Designing a nanobody against ATP synthase subunit epsilon

The target is subunit epsilon of the F0F1 ATP synthase from Aestuariivirga sp. The site is mostly β-strand surface, with some loop and helix at its margins, and mixes hydrophobic and charged residues.

Target sequence: MALHFELVSPARLLFSGDVASVTLPGTEGEMGIYPGHSPLLSTLRPGIVTVTRDGGATERIFVRGGMAEVNPQGLTLLAEVAIPMAEFTADALARQIQAAEADLASAKPGEATRKATEAIDQLRALQTSI

Starting nanobody: QVKLQQSGGGLVQPGGSLRLSCAASESIVSNYATGWYRQAPGNQRELVATILRLGITNYADSVKGRFTISRDNAKNTVYLQMNNLEPGDTAVYYCNLFRNSGVSDRYDYWGQGTQVTVSS

A model of the two together, with the target as the first chain:
Amino acid sequence: MALHFELVSPARLLFSGDVASVTLPGTEGEMGIYPGHSPLLSTLRPGIVTVTRDGGATERIFVRGGMAEVNPQGLTLLAEVAIPMAEFTADALARQIQAAEADLASAKPGEATRKATEAIDQLRALQTSI
Amino acid sequence: QVKLQQSGGGLVQPGGSLRLSCAASESIVSNYATGWYRQAPGNQRELVATILRLGITNYADSVKGRFTISRDNAKNTVYLQMNNLEPGDTAVYYCNLFRNSGVSDRYDYWGQGTQVTVSS
Repeated sequence: MALHFELVSPARLLFSGDVASVTLPGTEGEMGIYPGHSPLLSTLRPGIVTVTRDGGATERIFVRGGMAEVNPQGLTLLAEVAIPMAEFTADALARQIQAAEADLASAKPGEATRKATEAIDQLRALQTSI
Repeated sequence: QVKLQQSGGGLVQPGGSLRLSCAASESIVSNYATGWYRQAPGNQRELVATILRLGITNYADSVKGRFTISRDNAKNTVYLQMNNLEPGDTAVYYCNLFRNSGVSDRYDYWGQGTQVTVSS
């Protein structure tokens, strides 16, 4: 049995196809989605979506913001920002960090500050991976 | 080999409406995410609207509320209804069928393009 998975951002349709599973950064924590998963709706934290295909090959996509929906037909992610890890250059990652730092500098205390700090932490951790 | 044949488009005044059509040569529209993109001279091609395989739609902010994407699986055709057109909507519009499920499993079919011109 396969999980139908689609990932889209305002700028780009990034993924549409059948996969074995998806791990995503939900607001309540990291979540693994498999075929037959119970229905849910969650917001997305900054982090990595890992797509596992038949045969075990994986693809990793950085996401920031947006929503995840699971229903009987599949999983849909509507991300505000989505960038495949294979397309990240050091320069592209630096620009994402600068954008998140600008968000932090203008953030009101509370939720906006936590989101911006979390995005910066996730992006800096990615720098050691590329 | 899948071929996408576009129709519709043309010259229209601001506030007017057009409907674009994109017919596929094979019965495949229900198995792909489909989308409309546009490209104005000197600009990068930009996503305008998507209808996902499951029917969920996504729109660029600049067209939300004015454009509607739809499909007719029996006719193997995707549509873009464009209402309340503005001069900024002037571009060549392309339809796209897209799927990627594996390492080498990427399918990306494009129509030939249809000019839309919004001018008084």

Numbering is sequential along each chain, rather than by an antibody scheme. All structures and effects on binding here are computed estimates, not measurements. Each candidate is made from, and compared with, the best design so far, called the parent. Swaps are always in the binder.

1. Q: What happens to binding with F to V at position 98? A: It likely goes up. In CDR3, F98 lies against target L13, L14 and F15, whereas V98 reaches only L13. Binder A33 and Y37 gain hydrogen bonds to target S16 and L13, though binder R53 loses its salt bridge to target D18. The smaller hydrophobic group may let its neighbors settle against this strand. V98 is carried forward.

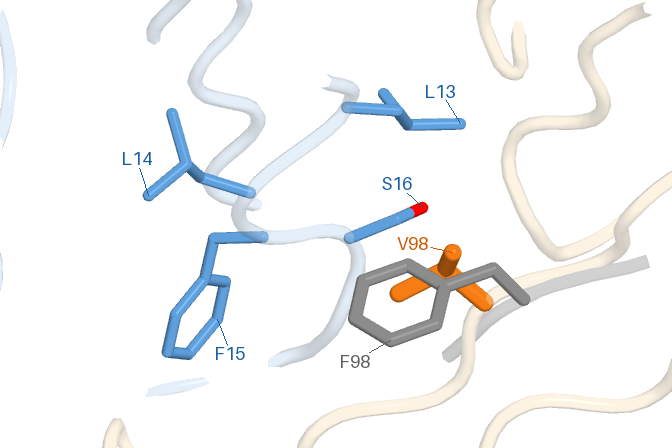
F to V at position 98 beside target L13, L14, F15 and S16, with the old side chain gray, the new one orange and target residues blue. The close-ups each come from a single predicted structure, whose polar contacts are dashed; the text goes by what most predictions agree on, which may be fewer bonds.

2. Q: Would G to Y at position 102 strengthen the binder's grip? A: No, the predicted grip is far weaker. G102 in CDR3 only grazes target F15, R53 and E59. The tyrosine presses against them, but binder N100 and S101 lose hydrogen bonds to target S16 and R53. The loop may need glycine's small size or flexibility. The parent stays.

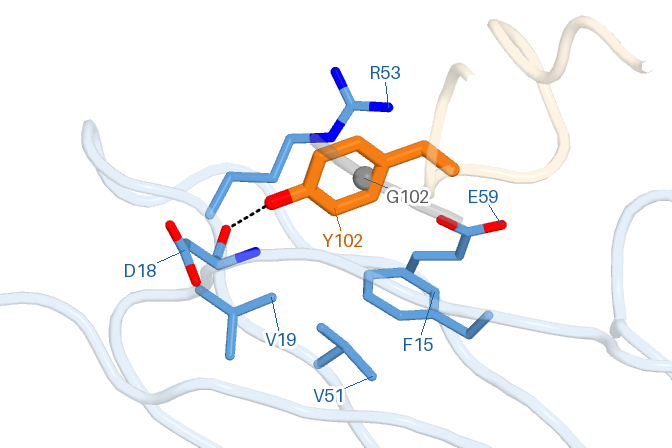
G to Y at position 102, with target F15, D18, R53 and E59.

3. Q: What would you expect from A to S at position 33 together with G to S at position 102? A: Expect weaker binding, likely. S33 in CDR1 keeps alanine's contact with target L13 and hydrogen-bonds to E6 and S16, while S102 rests on target R53. However, binder V98 leaves target L13, and S101 again loses its bond to target R53. Neither swap can be blamed alone, and both are dropped.

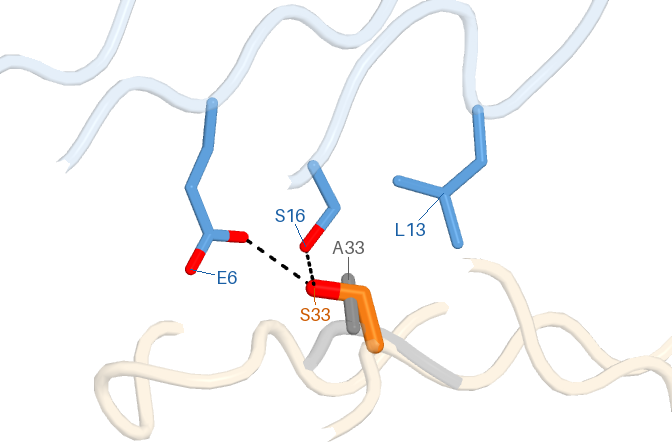
A to S at position 33, with target E6, L13 and S16.

4. Q: Is binding preserved with N to Y at position 100? A: No, it is predicted to fall sharply, and the candidate cannot be placed reliably on the target. N100 in CDR3 sits against target F15 and S16, bonding to the S16 backbone through both its main chain and its amide. A bulky ring probably cannot reproduce that close polar fit. N100 stays.

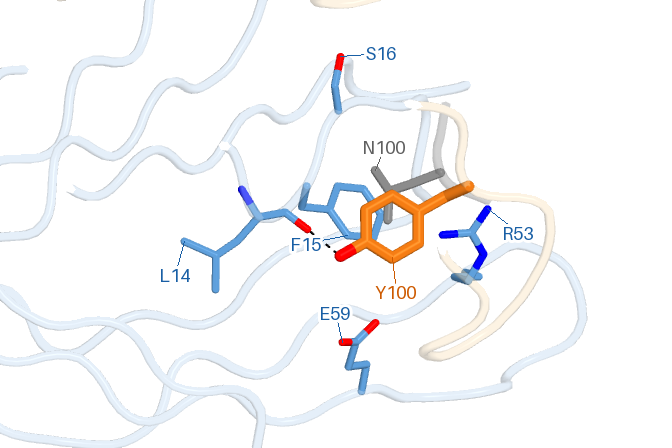
N to Y at position 100, with target L14, F15 and S16.

5. Q: What happens with R to N at position 53 plus R to V at position 106? A: Binding likely drops steeply, with no dependable docked structure. In the parent, CDR2's R53 hydrogen-bonds to target H4, E6 and Q73. CDR3's R106 bonds to the backbone of target L13 and L14, despite sitting near positively charged R12. Shorter side chains may lose this reach, but their effects cannot be separated. Both are discarded.

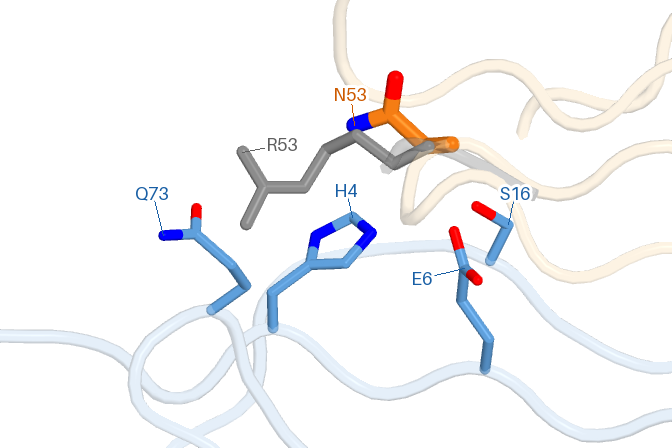
R to N at position 53, with target H4, E6, S16 and Q73.

6. Q: Would Y to L at position 32 tighten the grip? A: No, the modelled grip weakens. Y32 in CDR1 covers target G17, while leucine makes no lasting contact. Binder R53 regains its salt bridge to target D18, but Y37 loses its bond to target L13. A flat ring may suit the exposed backbone at a glycine better than a branched chain does. Y32 stays.

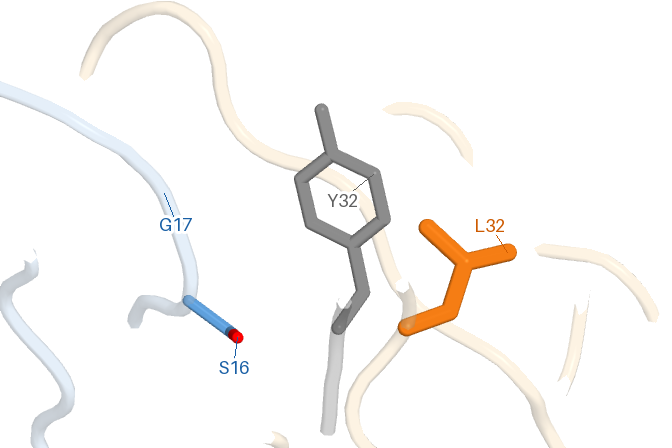
Y to L at position 32, with target S16 and G17.

7. Q: What would you expect from R to L at position 99? A: Expect much weaker binding, with no trustworthy placement on the target. R99 only brushes target S16, so its contacts do not explain the drop. It might help shape CDR3. The parent stays.

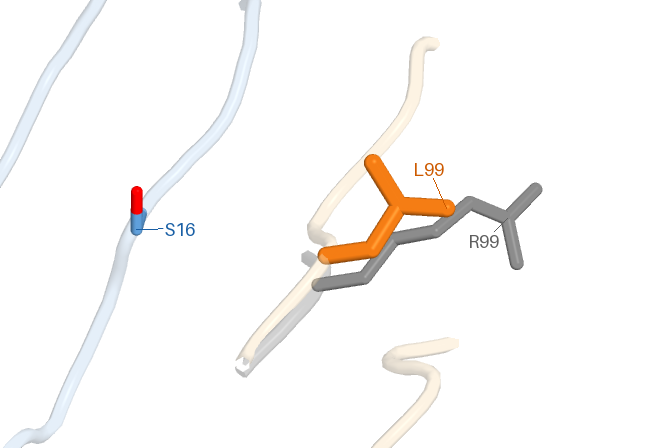
R to L at position 99, with target S16.

8. Q: Is binding preserved with N to Y at position 58? A: No, predicted binding is greatly reduced, and the complex becomes uncertain. N58, at the end of CDR2, makes only glancing contact with target L78. There is little contact to lose, so crowding by the larger ring is one possible cause. The swap is dropped.

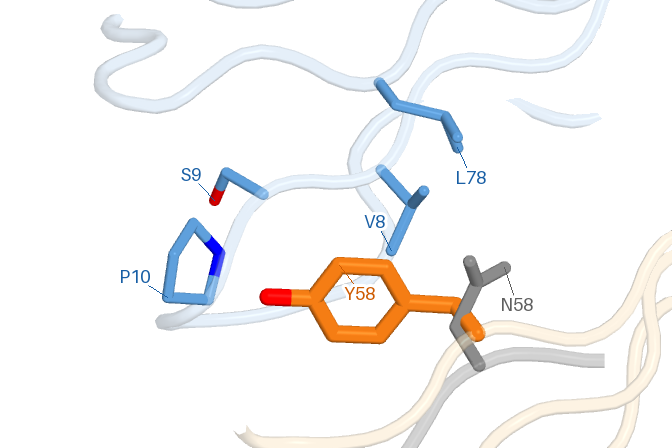
N to Y at position 58, with target V8, S9, P10 and L78.

9. Q: What happens to binding with L to S at position 52? A: It likely falls a long way, and no convincing complex emerges. L52 in CDR2 lies against target E6. Although glutamate ends in a charge, its stem offers nonpolar surface, which serine is probably too short and polar to cover. L52 stays.

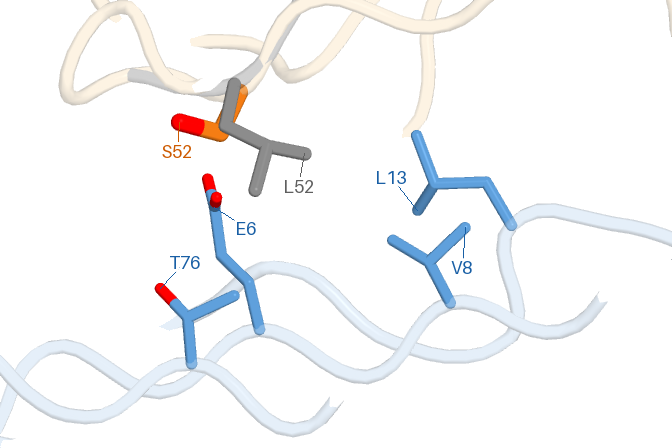
L to S at position 52, with target E6, V8, L13 and T76.

10. Q: Would V to S at position 98 with R to H at position 106 strengthen the grip? A: No, the computed grip is far weaker, and the binder's position is unresolved. Serine removes the hydrophobic group facing target L13, and histidine may not reach the L13 and L14 backbone as arginine does. Either or both could be responsible. Neither is kept.

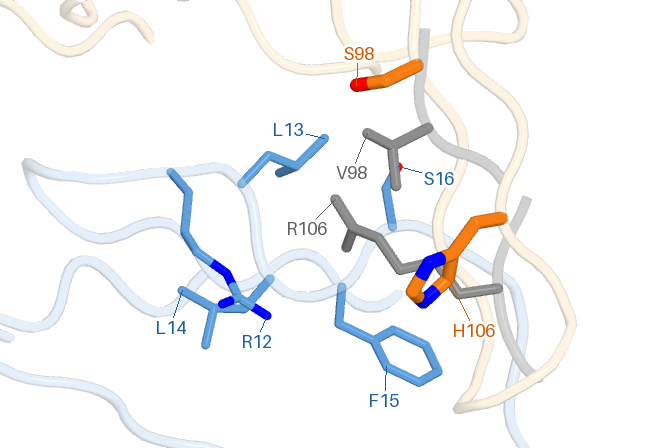
V to S at position 98 and R to H at position 106, with target R12, L13, L14, F15 and S16.

11. Q: What would you expect from S to Y at position 104? A: Expect stronger binding, probably. S104 in CDR3 hydrogen-bonds to target E59. Tyrosine trades this for packing against target E59, P84 and A86, plus hydrogen bonds to the backbone of M85 and A86. A long ring with a polar tip seems well suited to reaching the start of this helix. This candidate becomes the parent.

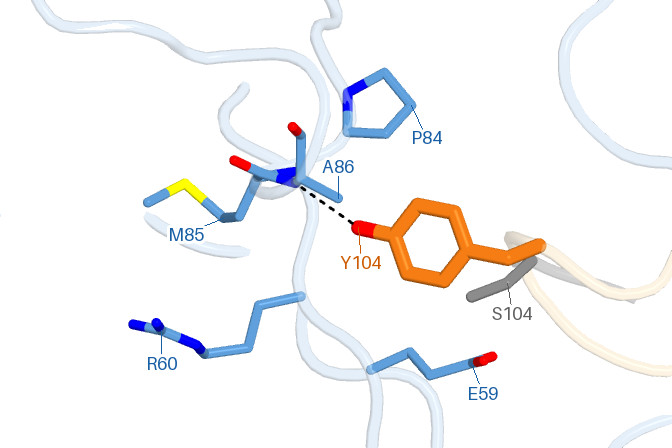
S to Y at position 104, with target E59, P84, M85 and A86.

12. Q: Is binding preserved with A to E at position 33? A: No, it is predicted to be much reduced, with no reliable bound arrangement. A33 touches target L13 while its backbone bonds to E6 and S16. Glutamate would probably crowd this close approach and bring a negative charge near target E6. A33 stays.

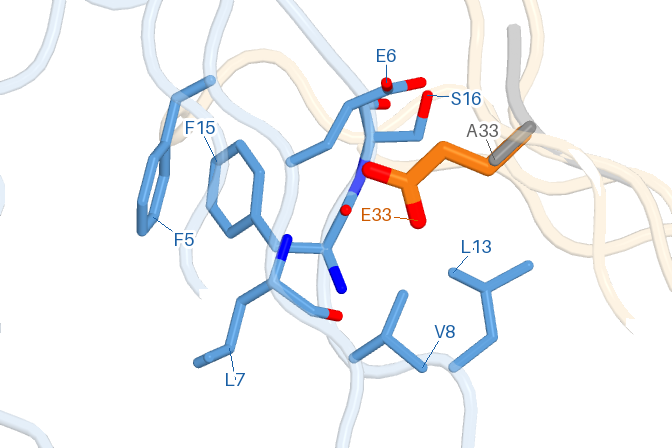
A to E at position 33, with the variant laid onto the earlier design's pose beside target E6, V8, L13, F15 and S16.

13. Q: What happens to binding with G to Q at position 102? A: It likely goes far down. Where glycine skims target F15, R53 and E59, glutamine meets D18 instead. Binder V103 loses its packing on target F15 and V51, and A33 loses its bond to target E6. As with tyrosine, a side chain here seems to disturb neighboring contacts. G102 stays.

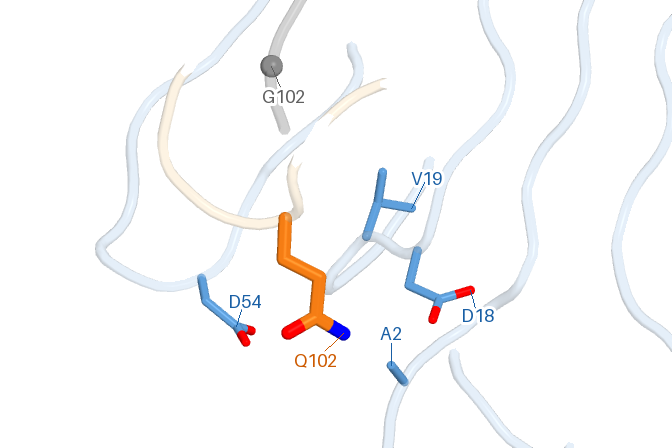
G to Q at position 102, with the old binder laid onto the new pose beside target A2, D18, V19 and D54.

14. Q: Would V to L at position 103 strengthen the grip? A: Yes, it is predicted to. Both CDR3 side chains nestle against target F15, E59, I61 and P84, with a backbone bond to E59, though leucine gives up V51. Elsewhere, binder I56 gains target T76 and L78, and N58 gains V8, while binder Y32 and A33 lose contacts. Leucine may fit this largely hydrophobic patch in a way that seats CDR2 better. L103 is carried forward.

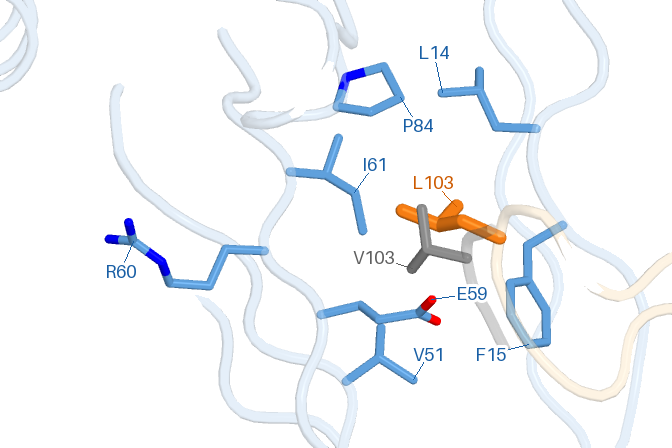
V to L at position 103, with target F15, V51, E59, I61 and P84.

15. Q: What would you expect from G to P at position 35 together with R to K at position 106? A: Stronger binding is likely. G35 in CDR1 has no steady contact, whereas proline rests on target L13, which binder V98 now leaves. R106 by this stage only grazes L13, and lysine makes no lasting contact. The added hydrophobic ring is a plausible cause, but neither swap is tested alone. Both enter the parent.

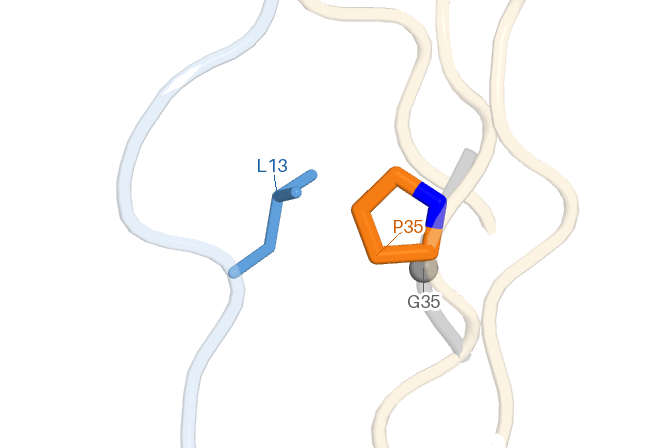
G to P at position 35, with target L13.

16. Q: Is binding preserved with Y to R at position 104? A: No, the prediction is for reduced binding. In this parent, Y104 leans on target E87 and hydrogen-bonds to it. Arginine might seem a natural partner for glutamate, yet it forms no stable contact. With serine also less favored, a rigid ring appears more useful here than opposite charge. Y104 stays.

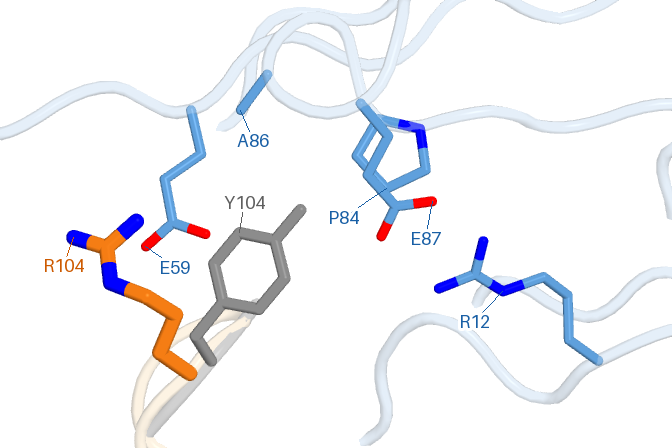
Y to R at position 104, with target E59, P84, A86 and E87.

17. Q: What happens to binding with A to L at position 33? A: It likely drops substantially. A33 now lightly touches target E6, L13 and S16. Leucine packs against L13 and S16, but binder T50 loses target L13, and L54 loses its contact with target H4 and its bond to E6. Together with the glutamate result, this suggests too little room for a large side chain. The parent stays.

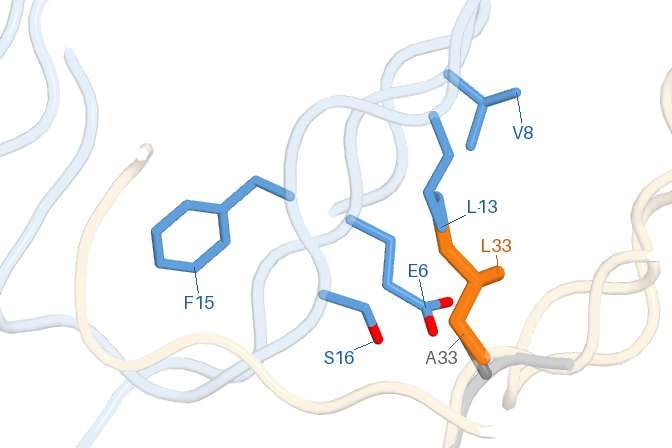
A to L at position 33, with target E6, V8, L13, F15 and S16.

18. Q: Would I to P at position 56 strengthen the grip? A: No, predicted binding stays roughly where it was. I56 in CDR2 contacts target T76 and L78, while proline keeps only T76. The L78 contact therefore seems dispensable, or is offset by a stiffer loop. I56 is retained.

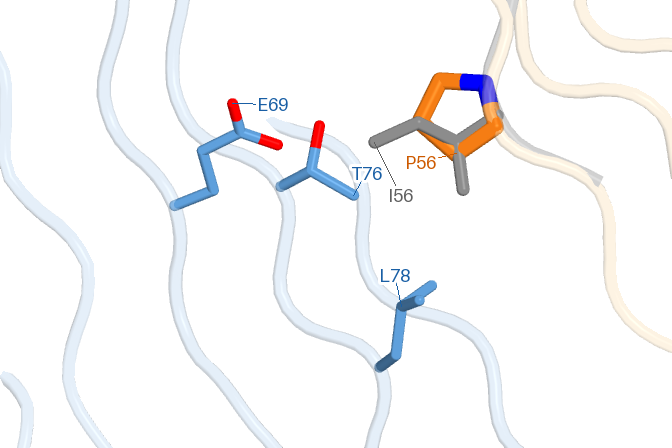
I to P at position 56, with target E69, T76 and L78.

The best design overall is candidate 15, carrying P35, V98, L103, Y104 and K106. It is predicted to bind far better than the starting nanobody, and its interface is modelled with confidence.

Final sequence: QVKLQQSGGGLVQPGGSLRLSCAASESIVSNYATPWYRQAPGNQRELVATILRLGITNYADSVKGRFTISRDNAKNTVYLQMNNLEPGDTAVYYCNLVRNSGLYDKYDYWGQGTQVTVSS

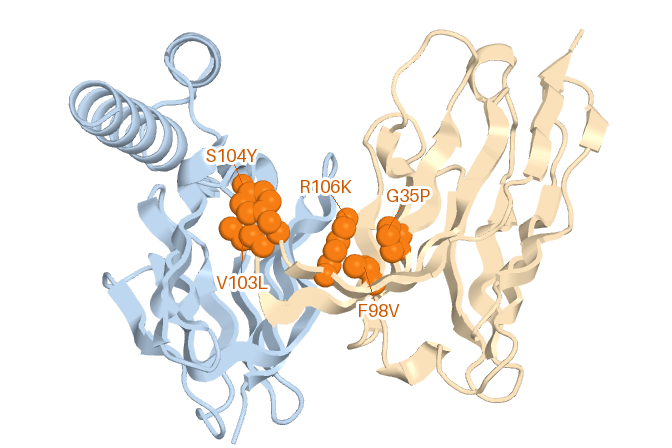
The whole final complex, with the target pale blue, the binder pale orange and side chains that differ from the start as orange spheres.

The predictions favor compact hydrophobic cover for target L13, supplied by binder P35 and T50, with valine preferred to phenylalanine at binder position 98. Beside them, framework L47 covers target A11 and R12. In CDR2, L52 provides nonpolar bulk against target E6 and V8, while R53 and L54 pack on target H4 and bond to E6 through their backbones. Position 56 accepts isoleucine or proline against target T76.

In CDR3, the predictions favor a small amide at position 100 for the backbone of target S16, glycine at 102, leucine at 103 for the patch around target F15, I61 and P84, and tyrosine at 104 reaching the helix at A86 and E87. Binder D105 adds a salt bridge to target R53.

They disfavor large side chains at binder positions 33, 58, 100 and 102, serine at 52, leucine at 32 or 99, and arginine at 104. On this target, a new contact appears to be worth little if it displaces the backbone hydrogen bonds and packing around it.